Changing a nanobody's interface with a BolA-like protein

The target is a BolA-like protein: MATEEKPIETAILKVLKEKLQPKHLEVINESYMHNVPKGAETHFKVYIVADEFESMTLIKRHRLVNGILKEALDWKFPHALSIDAKSTSQWDPNYATEKSPNCKGGFGK

The starting binder is a nanobody, numbered sequentially rather than by an antibody scheme: QVQLQESGGGLVQAGGSLRLSCTTSGFTHNYFVGSWFRQAPGEEREFVGRIWWFLNSTRYADSVKGRFTISRDNAKNTFYLQMNSLKTEDTAVYYCAAFDLLEEEDYWGQGTQVTVSS

Predicted complex (target, then binder):
């Protein structure tokens, strides 16, 4: 009997915590913002703060997070992944990450 | 400058074993994927297996699963392909490769011949 609720979200949380030991990590299922079935796990936002990122450009941070997740999730990798990656020195604990832009190209200014 | 060099190829009888080495140099970080590929004459290059250096995670092609093992030695900057229970269809030129996750660049060795005789 498969009793695990939110298996993709749980896997993302587990892998990123283990491999990057972030100071802060949020994994947000944004699938409801798209034309997909209720409870789908197709679109995620990851907000992650880690010491590893201090020496990396933004594009390298995204490559690392994507690489870790693609390897760990394999064929279960979500349809879309938005990443907000900050180093610890860039982190404002009061900052709330923004929702991802609408995929249909709606108003996003 | 990243460089890769294979060694350990040769002639071996079917059922035997052989270990290939891929010595790496020039990496400034551990965020790379080491891989083995092979190519028999007249065929396309075939994935054999890979190791994620940072994750210490390995994956293998179905054709070699259970017979081949990839490992690494950080002190020697080397990763290995241990090939057991070799078959004549394993005959090929074996290439090591590395993909730098941060730079998104591939690096390739020159290849080493493995010949499995019946």
């Amino acid at each position: 009997m498969a009793t695990e609720e939110k298996p993709i979200e749980t896997a993302i949380l587990k892998v990123l915590k283990e491999k990057l030991q972030p100071k802060h990590l949020e994994v947000i299922n944004e699938s409801y913002m798209h034309n997909v079935p209720k409870g789908a796990e197709t679109h995620f936002k990851v907000y992650i703060v880690a010491d590893e990122f201090e020496s990396m450009t933004l594009i390298k941070r995204h490559r690392l997070v994507n690489g870790i997740l693609k390897e760990a999730l394999d064929w279960k990798f979500p349809h879309a992944l938005s990443i907000d990656a900050k180093s610890t020195s860039q982190w404002d604990p009061n900052y709330a990450t923004e929702k991802s832009p609408n995929c249909k190209g709606g108003f996003g200014k | 400058q990243v460089q890769l060099q294979e060694s350990g190829g040769g002639l071996v009888q079917a059922g035997g074993s052989l270990r290939l080495s891929c010595t790496t140099s020039g990496f400034t970080h551990n965020y790379f994927v080491g891989s083995w590929f092979r190519q028999a004459p007249g065929e396309e290059r075939e994935f054999v297996g890979r190791i994620w250096w940072f994750l210490n995670s390995t994956r293998y092609a179905d054709s070699v699963k259970g017979r081949f093992t990839i490992s690494r030695d950080n002190a020697k900057n080397t990763f290995y392909l241990q090939m057991n229970s070799l078959k004549t269809e394993d005959t090929a030129v074996y290439y090591c490769a590395a993909f730098d996750l941060l730079e998104e660049e591939d690096y390739w060795g020159q290849g080493t011949q493995v010949t499995v005789s019946s």

All structures and binding outcomes here are computed, not measured.

1. The first variant is F54→T/L55→I, in the binder's CDR2. F54 grazes target K19, L20 and I68, and L55 rests against K19. Against the target, this variant is predicted to perform worse than the starting design. It has no reliable pose from which to read new contacts. Two side chains that branch close to the backbone may suit this loop poorly, but their effects cannot be separated.

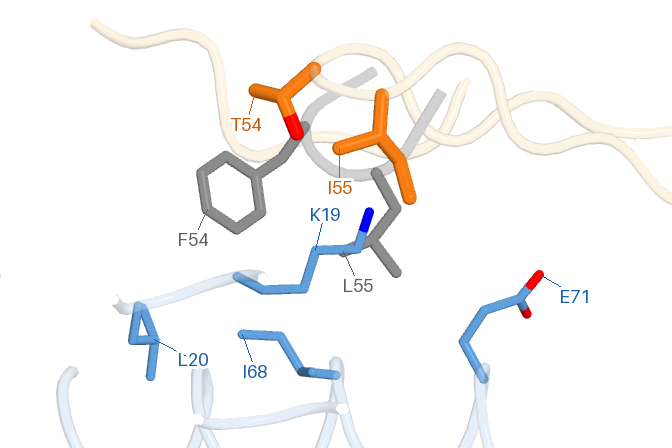
F54→T/L55→I is overlaid on the earlier pose, with old side chains gray, new ones orange, and target K19, L20, I68 and E71 blue. In every panel, a dashed line is a polar contact in that particular model; a bond that most other predictions lack is treated as absent in the text.

2. E103→Q alters a CDR3 glutamate that forms a salt bridge with target K60. With it in place, the binder is predicted to underperform the starting design, and its position becomes uncertain. Glutamine has nearly the shape of glutamate but is neutral, so the negative charge probably matters here.

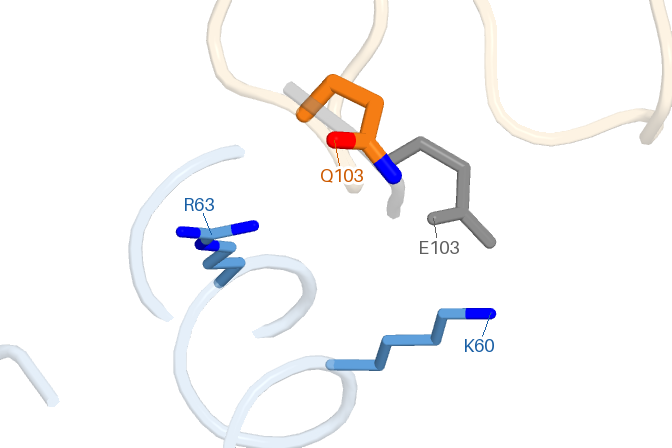
E103→Q is shown with target K60 and R63.

3. In R50→Q/F54→Y/L101→D, the original R50 pairs with target E71, while F54 brushes the patch around target L20, and L101 just reaches target R63. When these changes are modeled, the complex is strongly destabilized, and no dependable pose emerges. Losing a salt bridge is one plausible cost, and replacing an oily leucine with a charge is another.

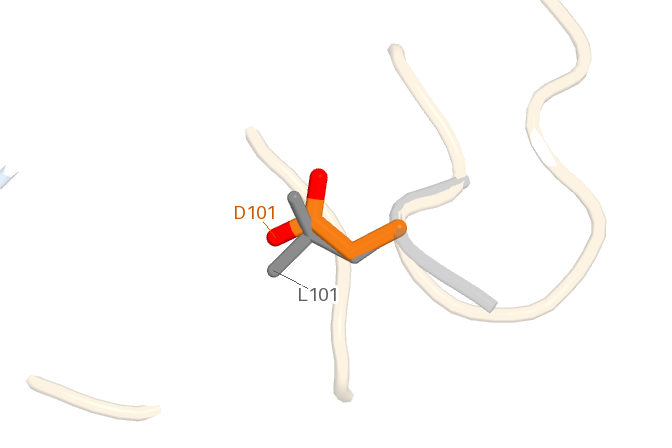
L101→D is overlaid on the earlier pose, with no target residue near enough to draw.

4. R50→L/F54→Y/L102→Q again replaces the partner of target E71 and the lightly touching F54. Binder L102 lies against target K60 and hydrogen-bonds through its backbone to target R63. This variant is predicted to perform far worse than the starting design, with no clear placement. It shares F54→Y and the loss of R50 with variant 3, so either could contribute, as could the polar glutamine at 102.

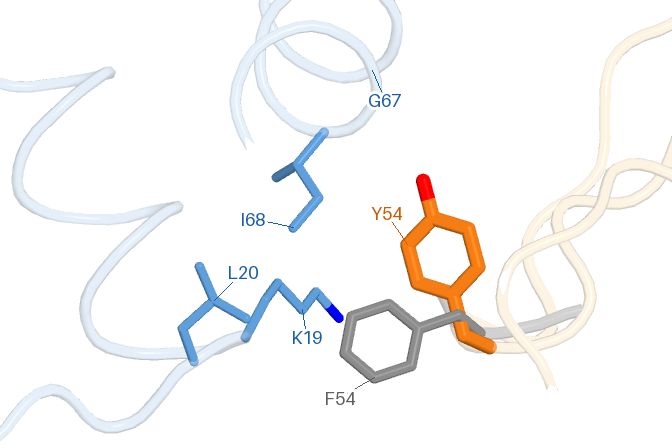
F54→Y is overlaid on the earlier pose beside target K19, L20, G67 and I68.

5. S57→K replaces a CDR2 serine that has no consistent target contact. With lysine in place, the binder is expected to underperform the starting design. The pose is unresolved, but a long, positive side chain may be crowded here or repelled by target K19. Even a position without contacts can limit what fits.

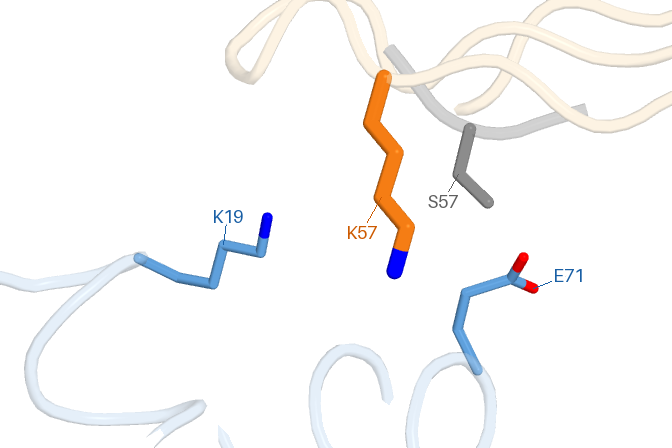
S57→K is shown with target K19 and E71.

6. W52→Y/S57→R/L102→F changes the same serine, the leucine against target K60, and a tryptophan that covers target G67, I68 and E71 and hydrogen-bonds to E71. When the three are modeled, the complex is greatly destabilized and its geometry is unclear. Arginine at 57 may repeat the trouble with lysine, though either new ring could add to it.

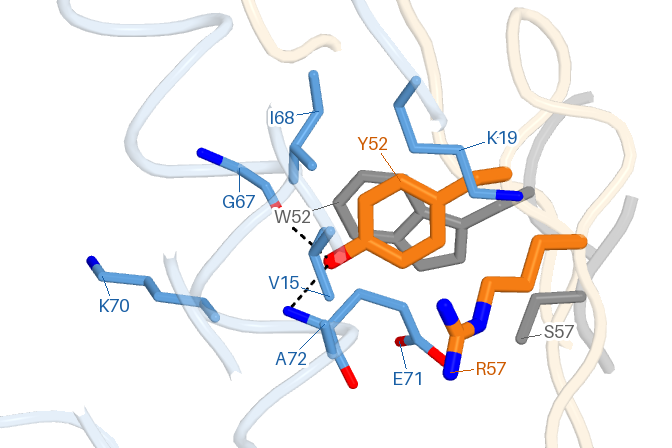
W52→Y/S57→R is shown with target residues including K19, G67, I68 and E71.

7. N30→I replaces a CDR1 asparagine that makes no lasting contact with the target. This variant is predicted to perform better than the starting design and becomes the best design so far. I30 makes no steady contact either, but binder L101 now packs against target L64. The benefit is probably indirect, perhaps through a shift in how the loops sit.

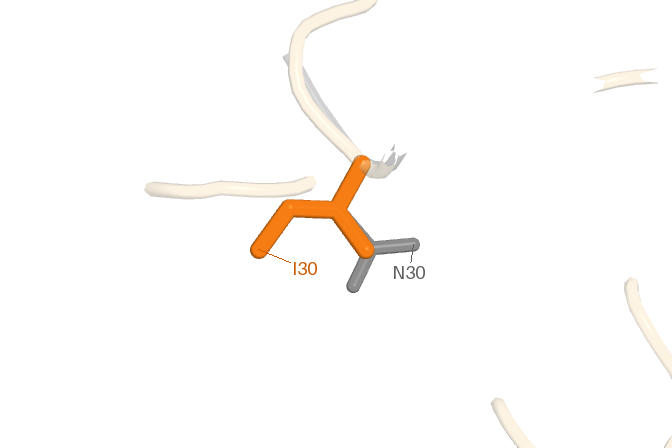
N30→I is shown, with no target residue near enough to draw.

8. W52→R/F54→Q/E104→Q is made with I30 retained. W52 lies on target G67 and E71, hydrogen-bonding to the latter, F54 skims target K19 and I68, and E104 both packs and pairs with target R63. With these changes, the binder is predicted to fall far below the best design so far, without a trustworthy pose. Removing two aromatic rings and a salt bridge probably weakens CDR2 and CDR3 contacts together.

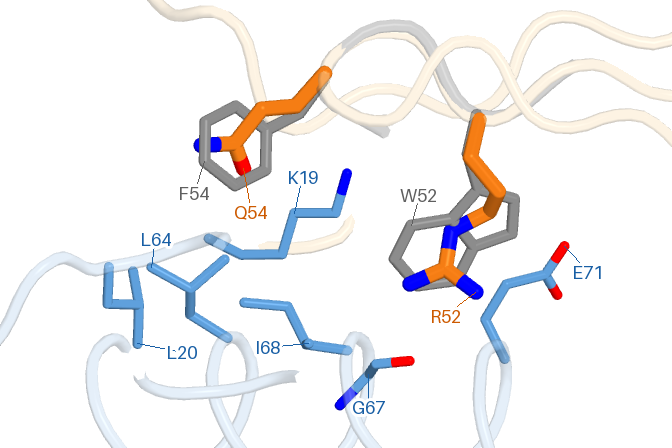
W52→R/F54→Q is overlaid on the earlier pose near target K19, L20, L64, G67, I68 and E71.

9. Next comes Y31→R/S57→G/E103→P. Y31 hydrogen-bonds to target E52 and rests on target M56 and L64, S57 now touches and hydrogen-bonds to target E71, and E103 pairs with target K60. The modeled complex is strongly destabilized, and its contacts cannot be assigned. Each change removes a polar group that had a partner, and proline may also distort CDR3.

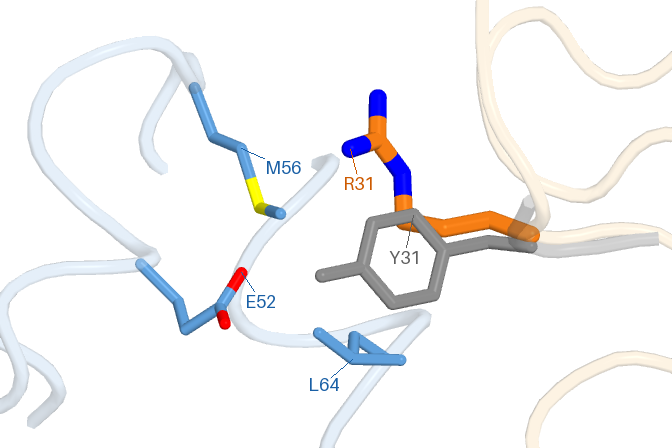
Y31→R is overlaid on the earlier pose beside target E52, M56 and L64.

10. Y31→F/L101→D alters the tyrosine bonded to target E52 and the leucine resting on target L64. This variant is predicted to perform far worse than the best design so far, and has no settled pose. Phenylalanine lacks tyrosine's hydroxyl, and aspartate is a poor neighbor for a hydrophobic side chain. Either could account for the loss.

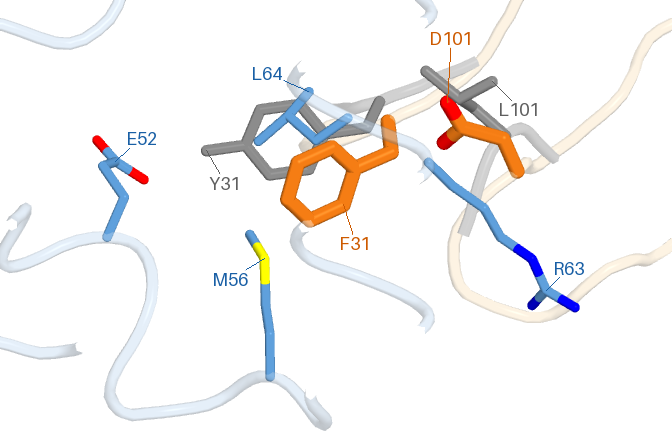
Y31→F/L101→D is overlaid on the earlier pose near target E52, M56, R63 and L64.

11. R50→P/L102→F/E104→D changes the salt-bridge partners of target E71 and R63, plus the leucine against target K60. With these in place, the binder is predicted to underperform the best design so far by a wide margin. Its placement is uncertain, but proline may disturb the strand leading into CDR2, phenylalanine may be too bulky, or aspartate too short.

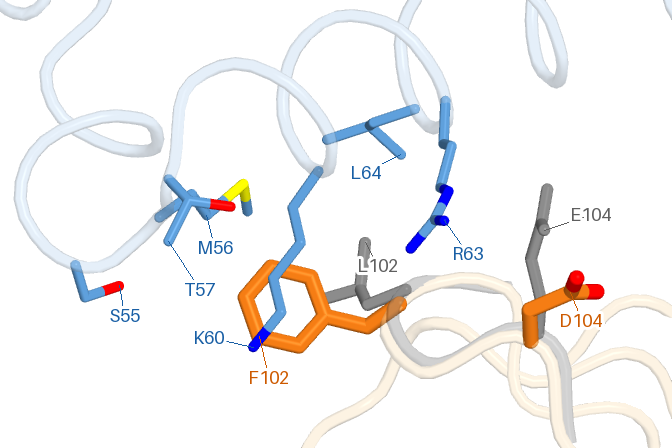
L102→F/E104→D is overlaid on the earlier pose among target residues including M56, K60, R63 and L64.

12. In V33→I/W52→F, the valine has no regular target contact, while the tryptophan lies on target G67 and E71 and hydrogen-bonds to E71. When the pair is modeled, the complex is stabilized, and both changes are carried forward. F52 keeps the packing without the hydrogen bond, I33 gains no contact, and binder F54 now presses on target L20. The smaller ring may let CDR2 settle closer, although I33 could also help from within the binder.

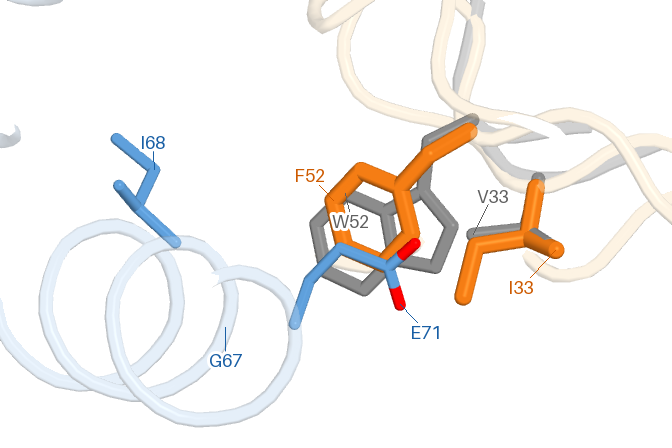
V33→I/W52→F is shown with target G67, I68 and E71.

13. I33→V/L101→F/E103→D reverts the noncontacting I33 and changes L101, now against target R63, L64 and G67, and E103, paired with target K60. This variant is predicted to perform far worse than the best design so far. V33 makes no steady contact and D103 keeps the salt bridge, but F101 touches only G67. The rigid ring may fit the target helix less well than leucine, though that change is not isolated.

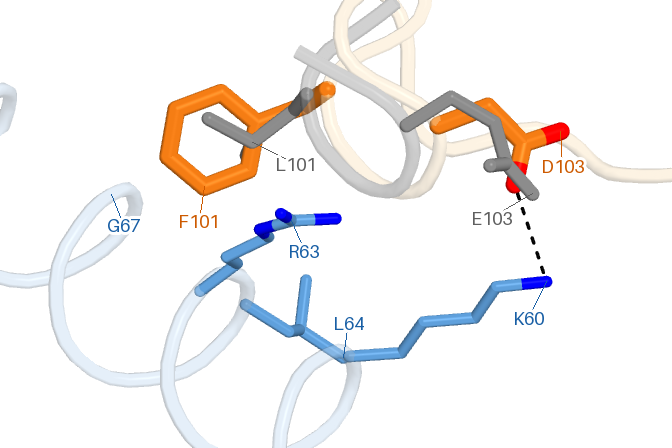
L101→F/E103→D is shown with target K60, R63, L64 and G67.

14. N56→G/S57→T/E103→D replaces an asparagine without steady contacts, the serine bonded to target E71, and the glutamate paired with target K60. With these in place, the binder is predicted to roughly match the best design so far, which is kept. G56 adds no contact, while T57 and D103 preserve the old interactions. Aspartate at 103 thus looks tolerable, which points to the other changes in variant 13.

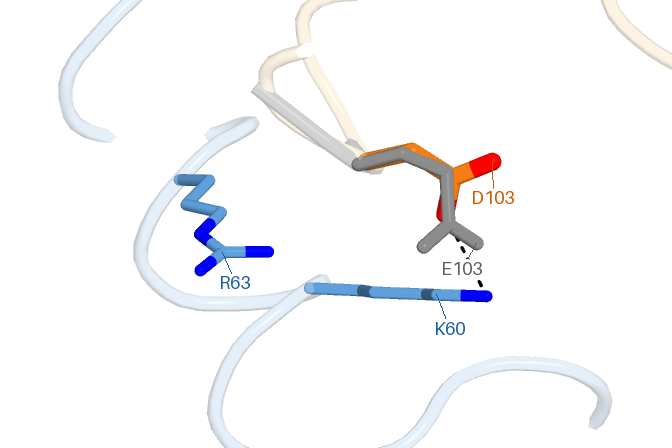
E103→D is shown with target K60 and R63.

15. In F52→N/R59→N/E104→D, the original F52 covers target G67 and E71, and E104 pairs with target R63. Binder R59 forms salt bridges with target E71 and D74 and also bonds to the E71 backbone. The modeled complex is severely destabilized and lacks a reliable pose. Asparagine supplies neither a ring nor a positive charge, a likely cost, and the shorter acid at 104 may contribute.

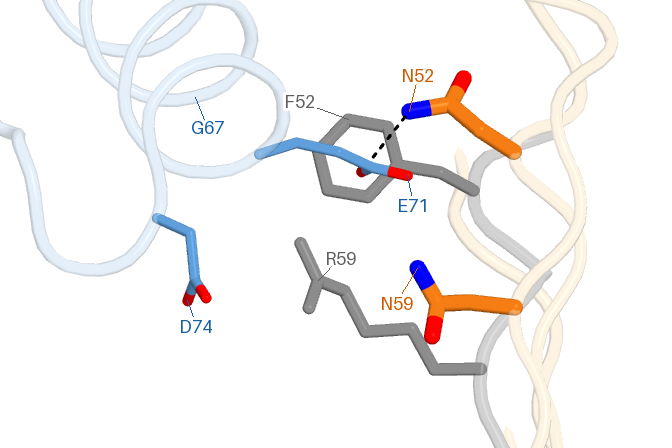
F52→N/R59→N is shown with target G67, E71 and D74.

16. W53→I/L101→I/E103→D changes a tryptophan with no stable target contact, the leucine on target R63, L64 and G67, and the partner of target K60. This variant is predicted to perform better than the best design so far, and replaces it. I53 has no steady contact, I101 packs only against R63, and D103 holds the salt bridge. These contacts do not explain the gain, and they suggest that reduced packing at 101 cannot by itself explain variant 13.

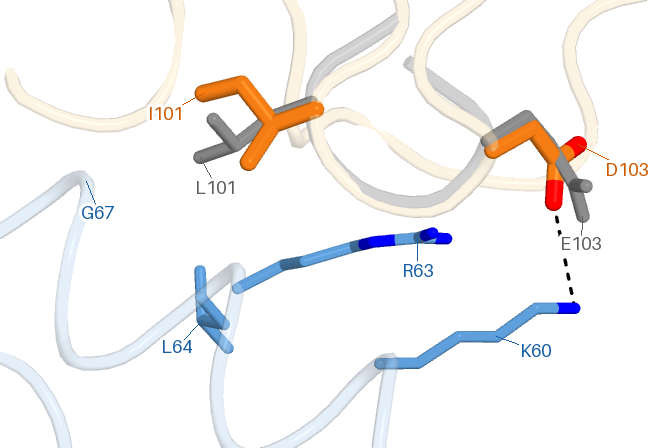
L101→I/E103→D is shown with target K60, R63, L64 and G67.

17. S57→T alone replaces the serine that touches and hydrogen-bonds to target E71. With threonine in place, the binder is expected to be about level with the best design so far, so serine stays. T57 makes the same contacts, suggesting that either small hydroxyl side chain serves and the extra methyl adds little.

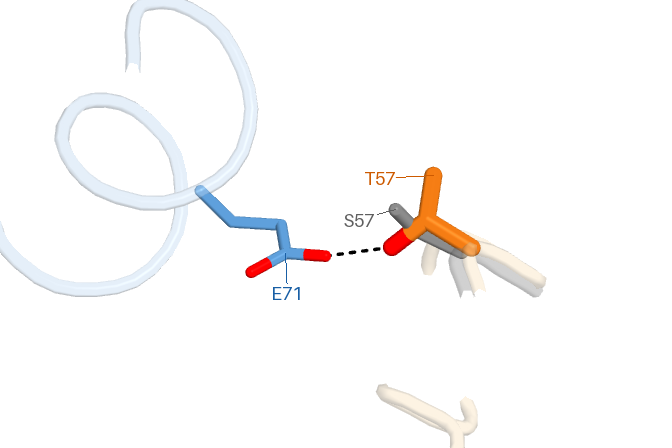
S57→T is shown with target E71.

18. F52→W/F54→S/E104→F changes the ring on target G67, I68 and E71, the ring on target K19, L20 and I68, and the glutamate paired with target R63. When these are modeled, the complex is strongly destabilized. W52 keeps its packing partners, but S54 has no steady contact, and F104 touches R63 without a salt bridge. Binder L55 also loses target I68, and binder I101 loses R63. The missing ring at 54 and charge at 104 are the likeliest causes.

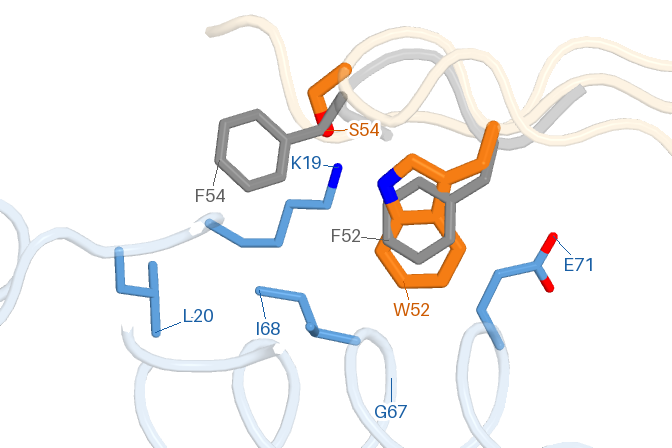
F52→W/F54→S is shown with target K19, L20, G67, I68 and E71.

19. I33→D/N56→G/D103→E changes two residues without steady target contacts and the aspartate paired with target K60. This variant is predicted to perform better than the best design so far, and is kept. D33 has no steady contact, E103 retains the salt bridge, and the G56 backbone hydrogen-bonds to target E71. Binder F54 gains a backbone hydrogen bond to target K19 and packing on target L64 and G67. In exchange, binder Y31, R50 and F52 lose their contacts with target M56, E71 and G67, respectively. Glycine may help CDR2 reseat, but it made no such bond in variant 14, so the effect probably depends on other changes.

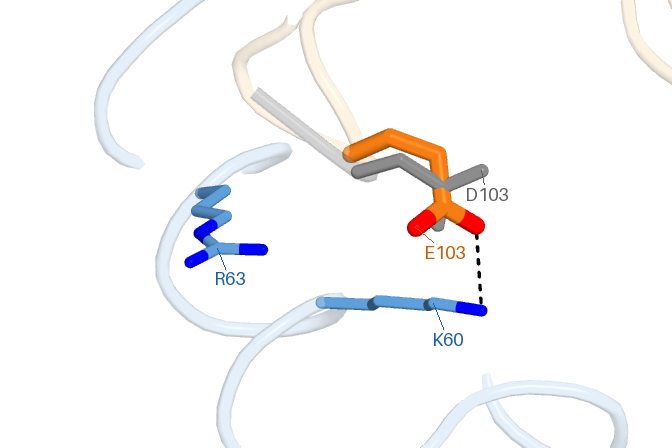
D103→E is shown with target K60 and R63.

Variant 19 is the best design overall, with a confidently modeled interface and far better predicted binding than the start. It carries N30→I/V33→D/W52→F/W53→I/N56→G/L101→I: QVQLQESGGGLVQAGGSLRLSCTTSGFTHIYFDGSWFRQAPGEEREFVGRIFIFLGSTRYADSVKGRFTISRDNAKNTFYLQMNSLKTEDTAVYYCAAFDILEEEDYWGQGTQVTVSS

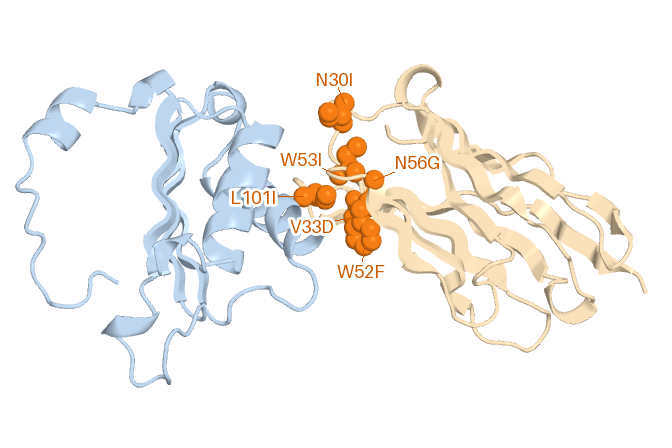
The final complex shows the target in pale blue and the binder in pale orange, with side chains that differ from the start as orange spheres.

Against this target, the predictions favor an acidic CDR3 tip beside aliphatic packing. Binder position 103 takes glutamate or aspartate opposite target K60, and E104 pairs with target R63. Next to them, I101 rests on R63, and L102 covers target M56, K60 and L64. In CDR1, Y31 offers a hydroxyl to target E52 and a ring to target L64.

In CDR2, the predictions favor phenylalanines at 52 and 54 against the target helix running through L64 and E71. The binder backbone from 54 to 57 hydrogen-bonds to E71, with leucine at 55, glycine at 56 and a small hydroxyl side chain at 57, while R59 pairs with target D74. Binder positions 30, 33 and 53 deserve attention despite lacking contacts, since every predicted gain included a change at one of them.

The clearest things to avoid are a neutral residue at binder position 103 and lysine at 57, each of which lowers predicted binding as a single change. Variants with a polar, nonaromatic residue at 52 or 54, aspartate or phenylalanine at 101, or a replacement for Y31, R50, R59, L102 or E104 are also predicted to fare poorly, although those changes only ever come in combination.